Interviewer: How does this 64-residue minibinder sit on its target, a MarR family transcriptional regulator from Kangiellaceae?

Target: MPDSINKHSEVAEKLHRVAIYLLRNTKKHDQESGLTPERLSLLSILVYIGPQTINSLAEMEQVSAPAITRTVKSLEKQGYVIKSRSKTDQRVVYVAPTRKSQQLLDETQRKRVDRIEHLLEGAAEEDLKQLKAAMIILEKQIVNNVL

Starting binder: MSRAMRRMLRKLLEEGKIWAEFGPEYEEDAKRFARNRLKPYFSEDEAEEVDAYFLRRVAEIFRQ

The two are predicted to dock like this:
Amino acid sequence: MPDSINKHSEVAEKLHRVAIYLLRNTKKHDQESGLTPERLSLLSILVYIGPQTINSLAEMEQVSAPAITRTVKSLEKQGYVIKSRSKTDQRVVYVAPTRKSQQLLDETQRKRVDRIEHLLEGAAEEDLKQLKAAMIILEKQIVNNVL
Amino acid sequence: MSRAMRRMLRKLLEEGKIWAEFGPEYEEDAKRFARNRLKPYFSEDEAEEVDAYFLRRVAEIFRQ
């Protein structure tokens, strides 16, 4: 079985293992944000992907539109999101993030990055340079093939 | 401008139209959130090119 020579497979396996480890190490810090996972997930969509409709959020989160409406109403009360009805189709309700939600996610991201920096303690400057170059390549592949 | 940059720009302009539904006072929010999305994926030169074009187009959207 000639699976040890396929460089695409080998890189993909390494990426997968690293991604799983990083996800596990940052997940407990998400719990320290004071928001439920569902609320944090919804805010992440709005901040990192952009404003959405209620129906689009329901589709992305794979839950009912009434469930999204209840969560959005709660987040609006806390100042994390705003709502507006579409001027051209009043059945459409838009949801957008506020600066408060951006600030929360920036703080969450900073805590995640701090944990990853701990993993890199003691690494040689040459190794960090190689890692940075590899990450730039990966980001370009994502932009070219996904976005 | 690259193909990837053009695709991202189209997405950002559609989102700008959504921001405009909230009112003219949200023009700066639309620009701010869009810039934050561009920074991780493009070089500084690429991001500046898209940002200049985007700012002009967003201003046009909010002036309708």

Designer: Binder helix 1 lays I18, W19 and F22 across target P51 and neighbouring strands. Helix 2, including positions 28 to 41, reaches target Y48, I49 and the stretch from P97 to Q102. All structures and outcomes here are computed, not measured. Each step edits the parent, the best design so far.

Interviewer: Binder A4 touches target V143, E15 touches P51, and F33 touches V47, P97, T98 and Q102. Do A4->V, E15->W and F33->S make binding less effective?

Designer: No, it is predicted to be similar, so the parent stays. Serine loses the ring's contacts, but valine adds target N144 and L147 and tryptophan adds I49, perhaps compensating.

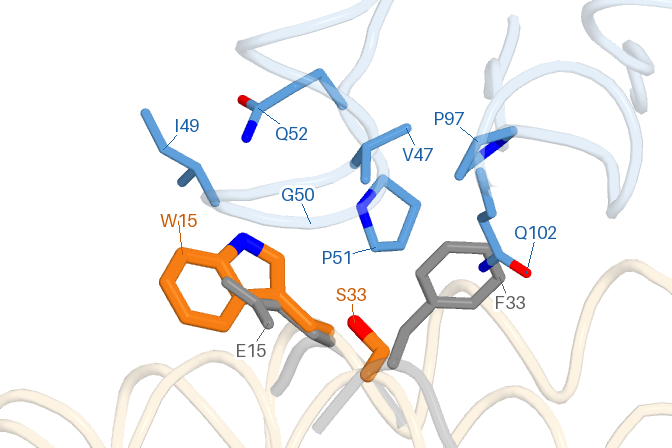
E15->W and F33->S near target I49, P51 and P97, with old side chains gray, new ones orange and target residues blue. Dashes in these pictures mark polar contacts in a single prediction; only those that persist from model to model count as bonds in the text.

Interviewer: Binder D29 has no steady contact, R32 sits near target R99, and N36 hydrogen-bonds to target Q102. Is binding better or worse after D29->E, R32->F and N36->Q?

Designer: Better, by prediction, and this becomes the parent. Glutamate forms a salt bridge with target R99, phenylalanine lies against R99 and Q102, and glutamine touches Q102. Replacing repulsion with attraction plausibly helps.

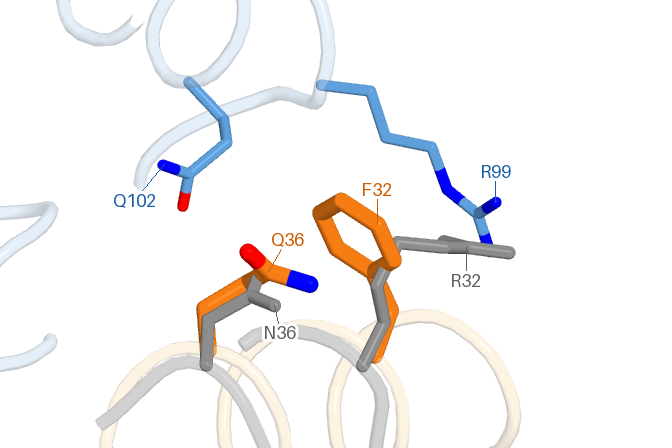
R32->F and N36->Q beside target R99 and Q102.

Interviewer: Binder E15 touches target P51, and E28 grazes R99. How would binding shift with E15->D and E28->L?

Designer: Hardly at all, as modelled; the parent stays. Both contacts persist, suggesting neither needs glutamate.

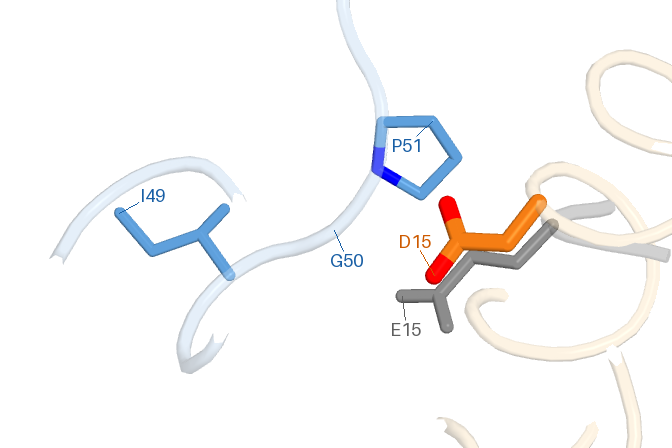
E15->D near target I49, G50 and P51.

Interviewer: Binder W19 covers target P51, A96 and P97, F22 nestles against the strands, and F32 meets R99 and Q102. Is W19->I, F22->R and F32->S an upgrade or a downgrade?

Designer: A large predicted downgrade. No reliable pose emerges, possibly because three aromatic contacts disappear together.

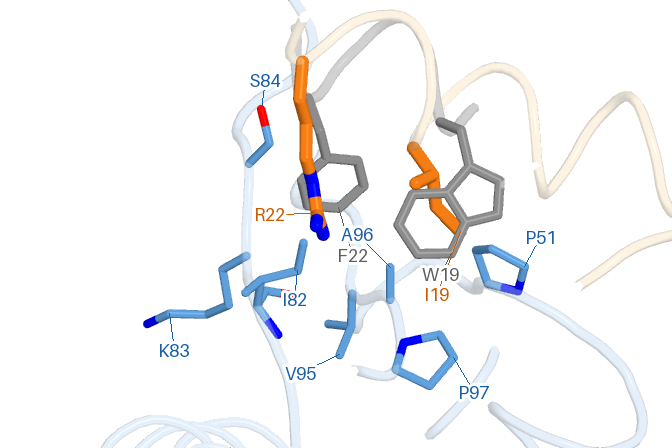
F22->R and W19->I laid onto the parent's pose, near target P51, I82 and A96.

Interviewer: Binder F33 touches target P97 and T98, and Q36 touches Q102. Tell me plainly whether F33->L with Q36->T helps or harms.

Designer: It harms predicted binding greatly. Leucine keeps those contacts, but threonine only grazes target Q102 and binder F32 loses it, so looser packing there may be responsible.

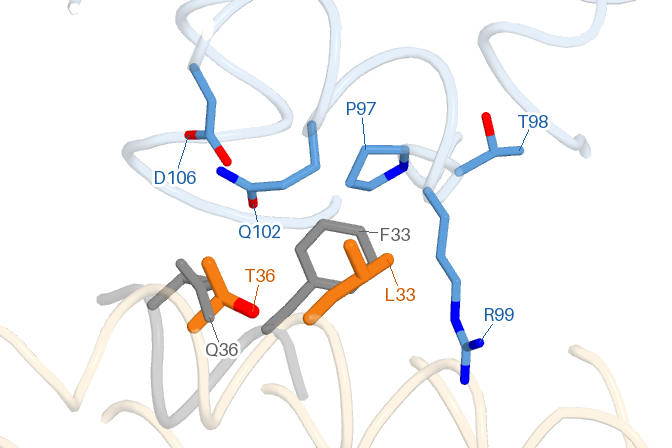
F33->L and Q36->T near target P97, T98 and Q102.

Interviewer: Binder W19 and F22 cover the target's strands, while R37 hydrogen-bonds to its Y48 and I49 backbone. Do W19->Y, F22->L and R37->V make binding less effective?

Designer: Yes, far less, by prediction. The pose is uncertain; smaller side chains probably cover less surface, and valine cannot replace arginine's hydrogen bonds.

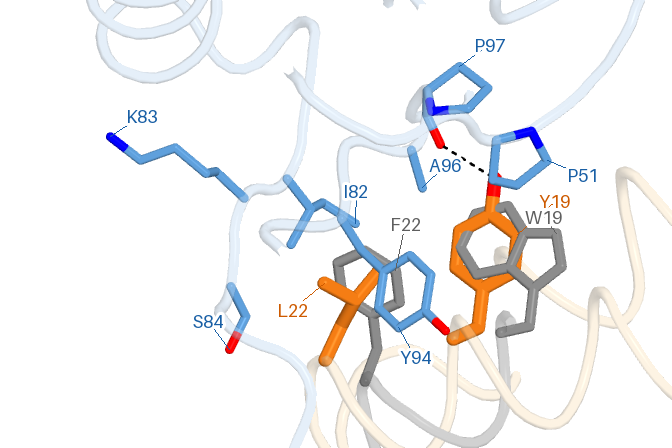
F22->L and W19->Y near target P51, Y94 and A96.

Interviewer: Binder E15, F22 and F33 touch target P51, the strands and P97, respectively. Better or worse after E15->M, F22->M and F33->S?

Designer: Far worse, as modelled. The binder shifts, its M22 reaches fewer strand residues and S33 has no steady contact. The rings may hold it in register.

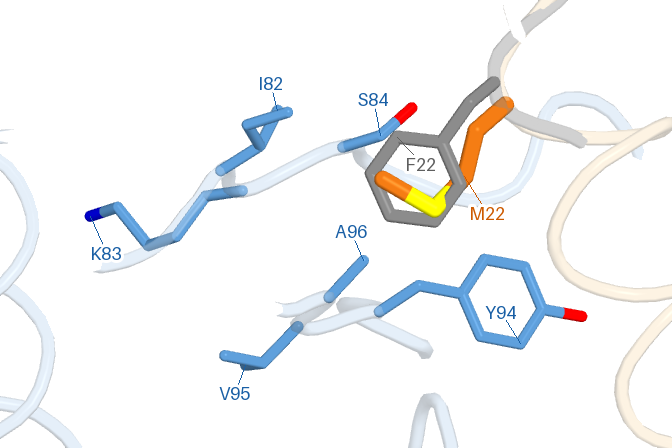
F22->M against target I82, S84, Y94 and A96.

Interviewer: Binder I18 touches target P51 and Y94, F33 touches P97 and T98, and Y41 touches V143 and L147. How would binding shift with I18->F, F33->S and Y41->Q?

Designer: It is expected to weaken sharply. Without a trustworthy pose, crowding at 18 and lost packing elsewhere are only guesses.

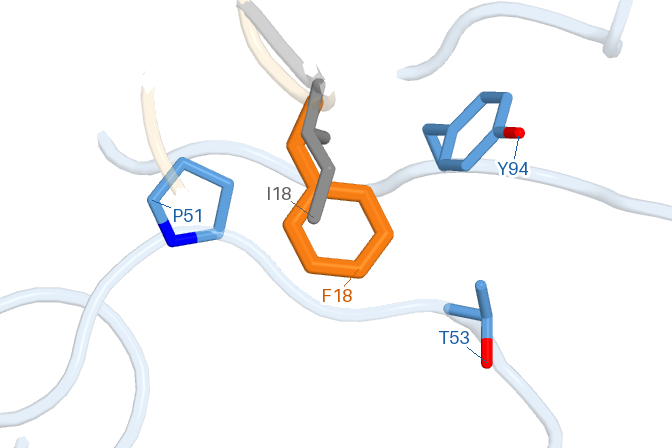
I18->F near target P51, T53 and Y94.

Interviewer: Binder E15 touches target P51, while A20 and E28 graze K87 and R99. Is E15->W, A20->E and E28->Q an upgrade or a downgrade?

Designer: A predicted downgrade. Tryptophan adds target I49 and G50, but binder R37 loses its bond to I49, perhaps disturbed by the bulk.

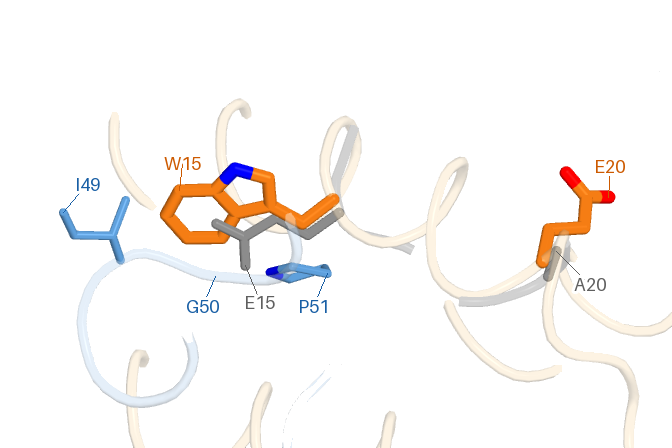
E15->W and A20->E, with target I49, G50 and P51.

Interviewer: Binder Y41 touches target V143 and L147; P40 and helix 3's L55 have no steady contact. Do P40->R, Y41->N and L55->A help or harm?

Designer: They help predicted binding and enter the parent. Arginine touches target Y48 and hydrogen-bonds to the V47 backbone, possibly outweighing the lost tyrosine contacts. Neither other new residue engages the target.

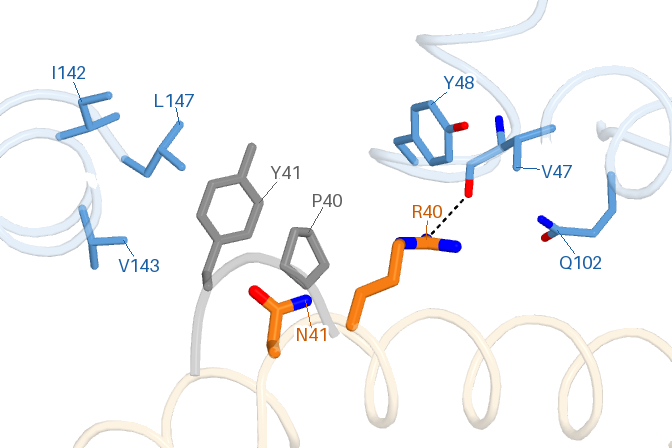
P40->R and Y41->N near target V47, Y48, V143 and L147.

Interviewer: Binder E29 pairs with target R99, and F32 covers R99 and Q102. Do E29->Y and F32->E make binding less effective?

Designer: Yes, much less, by prediction. Tyrosine touches target R99 and the salt bridge moves to binder E32, which misses Q102. Charge pairing alone seems insufficient.

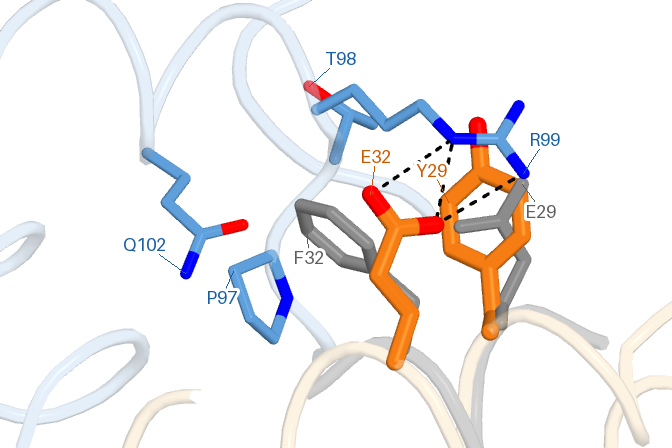
E29->Y and F32->E near target R99 and Q102.

Interviewer: Binder I18 touches target P51 and Y94, F32 covers R99 and Q102, and R37 bonds to I49. Better or worse after I18->A, F32->H and R37->M?

Designer: Worse, as computed. Alanine and histidine keep their neighbours, but binder positions 37 and 40 lose hydrogen bonds to the target backbone, a plausible cost.

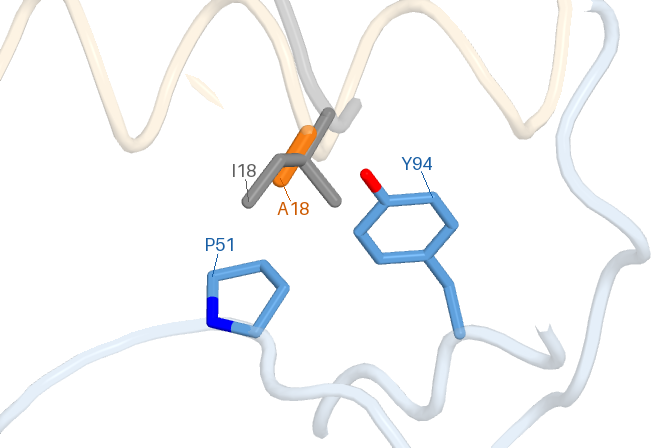
I18->A beside target P51 and Y94.

Interviewer: Binder E15 touches target P51, and N41 has no steady partner. How would binding shift with E15->A and N41->Y?

Designer: It is predicted to strengthen, giving a new parent. Alanine keeps target P51, while tyrosine touches L147 and binder R7 regains its bond there. That may explain the gain, though neither edit is isolated.

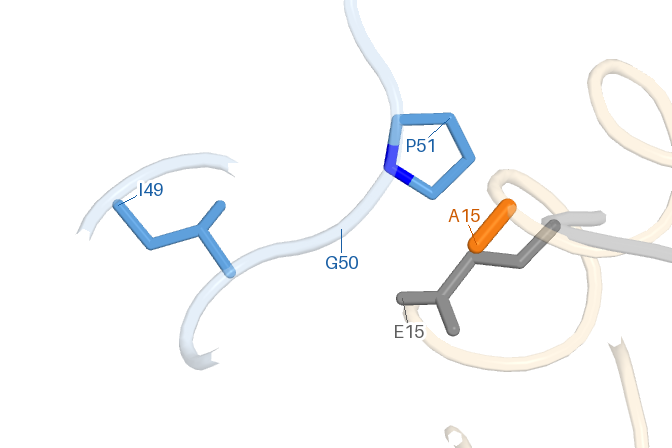
E15->A near target I49, G50 and P51.

Interviewer: Binder W19 spans target P51, A96 and P97, and F32 spans R99 and Q102. Is W19->L with F32->A an upgrade or a downgrade?

Designer: A steep predicted downgrade. Leucine keeps only target P51, alanine loses contact, and the R99 salt bridge breaks. The rings probably support neighbouring contacts too.

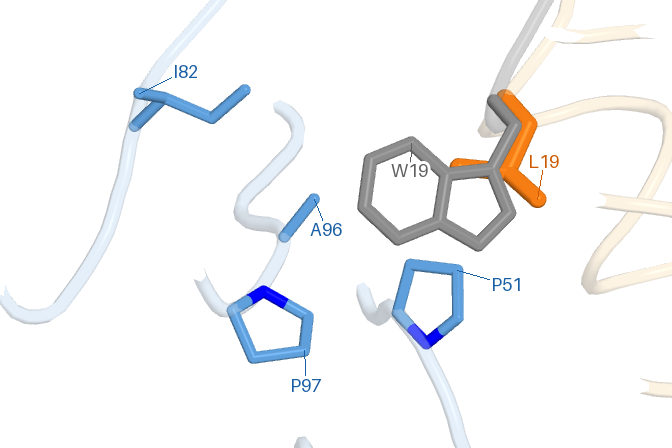
W19->L near target P51, A96 and P97.

Interviewer: Binder F22 touches six target strand positions, and E28 grazes target R99. Do F22->Y and E28->L help or harm?

Designer: They harm predicted binding, although tyrosine hydrogen-bonds to the target backbone. Since E28->L appears tolerated earlier, I suspect the cost of burying a hydroxyl in a snug site.

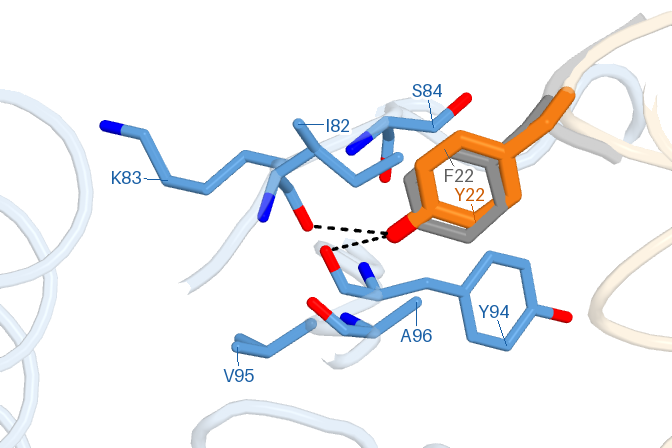
F22->Y against target I82, S84, Y94 and A96.

Interviewer: Binder M5 has no steady contact, while E21 hydrogen-bonds to target S84 and K87. Do M5->Q and E21->Q make binding less effective?

Designer: Yes, by prediction. Binder Q21 loses the bond to target K87's backbone, perhaps because a neutral amide accepts it less well. Binder R7 also releases target L147.

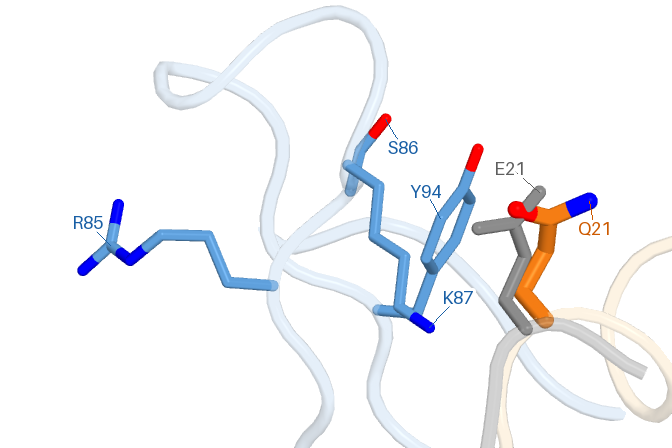
E21->Q near target K87 and Y94.

Interviewer: Binder R7 bonds to target L147, and F33 touches P97 and T98. Better or worse after R7->E and F33->L?

Designer: Far worse, as modelled. Glutamate loses contact, possibly repelled by the target's terminal carboxylate, and leucine only brushes target P97 and Q102.

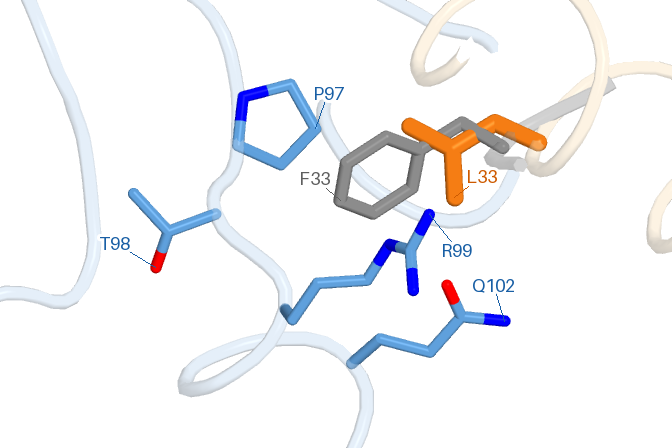
F33->L near target P97, T98 and Q102.

Interviewer: Binder Q36 touches target Q102, and R40 touches Y48. How would binding shift with Q36->H and R40->I?

Designer: Little change is expected, so the parent stays. Both replacements keep those contacts, suggesting packing matters more here than charge.

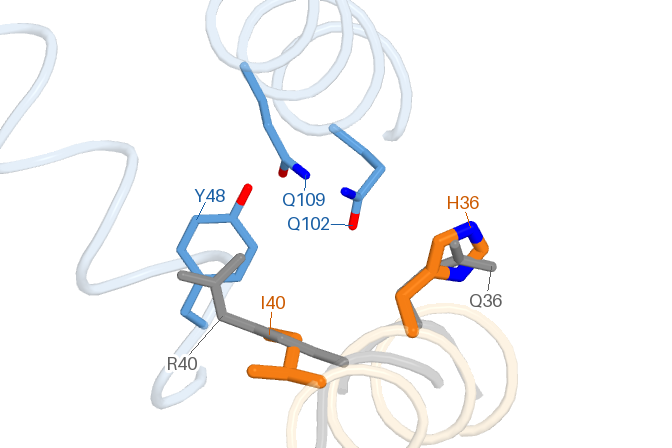
Q36->H and R40->I near target Y48 and Q102.

Interviewer: Which design is best overall?

Designer: The current parent, predicted to bind far better than the start. It carries E15->A, D29->E, R32->F, N36->Q, P40->R and L55->A.

Final binder: MSRAMRRMLRKLLEAGKIWAEFGPEYEEEAKFFARQRLKRYFSEDEAEEVDAYFARRVAEIFRQ

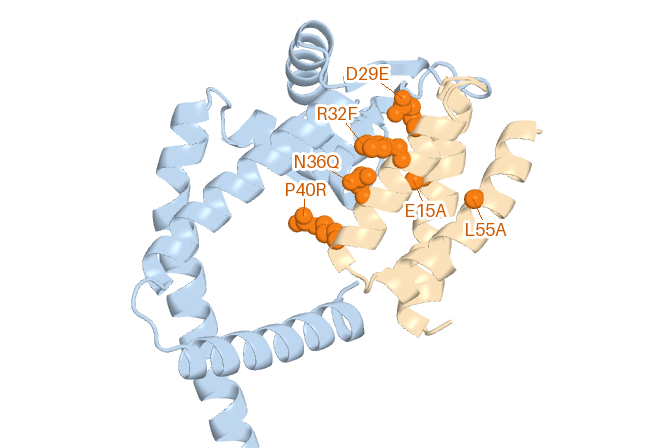
The final complex, with the target pale blue, the binder pale orange and changed side chains as orange spheres.

Interviewer: What does this target want from a binder?

Designer: Grouped edits blur individual credit, but the predictions favor hydrophobic I18, W19 and F22 over target P51 and the strands, with F32 and F33 along target P97 to Q102. Around these, they favor glutamates at binder 21 and 29 for target K87's backbone and R99's charge, arginines at 7 and 37 for backbone hydrogen bonds, and Y41 against target L147. Binder 15 can be small, while 36 and 40 tolerate alternatives that preserve packing. They disfavor shrinking the central aromatics, adding a hydroxyl at 22, or facing target R99 with a positive charge.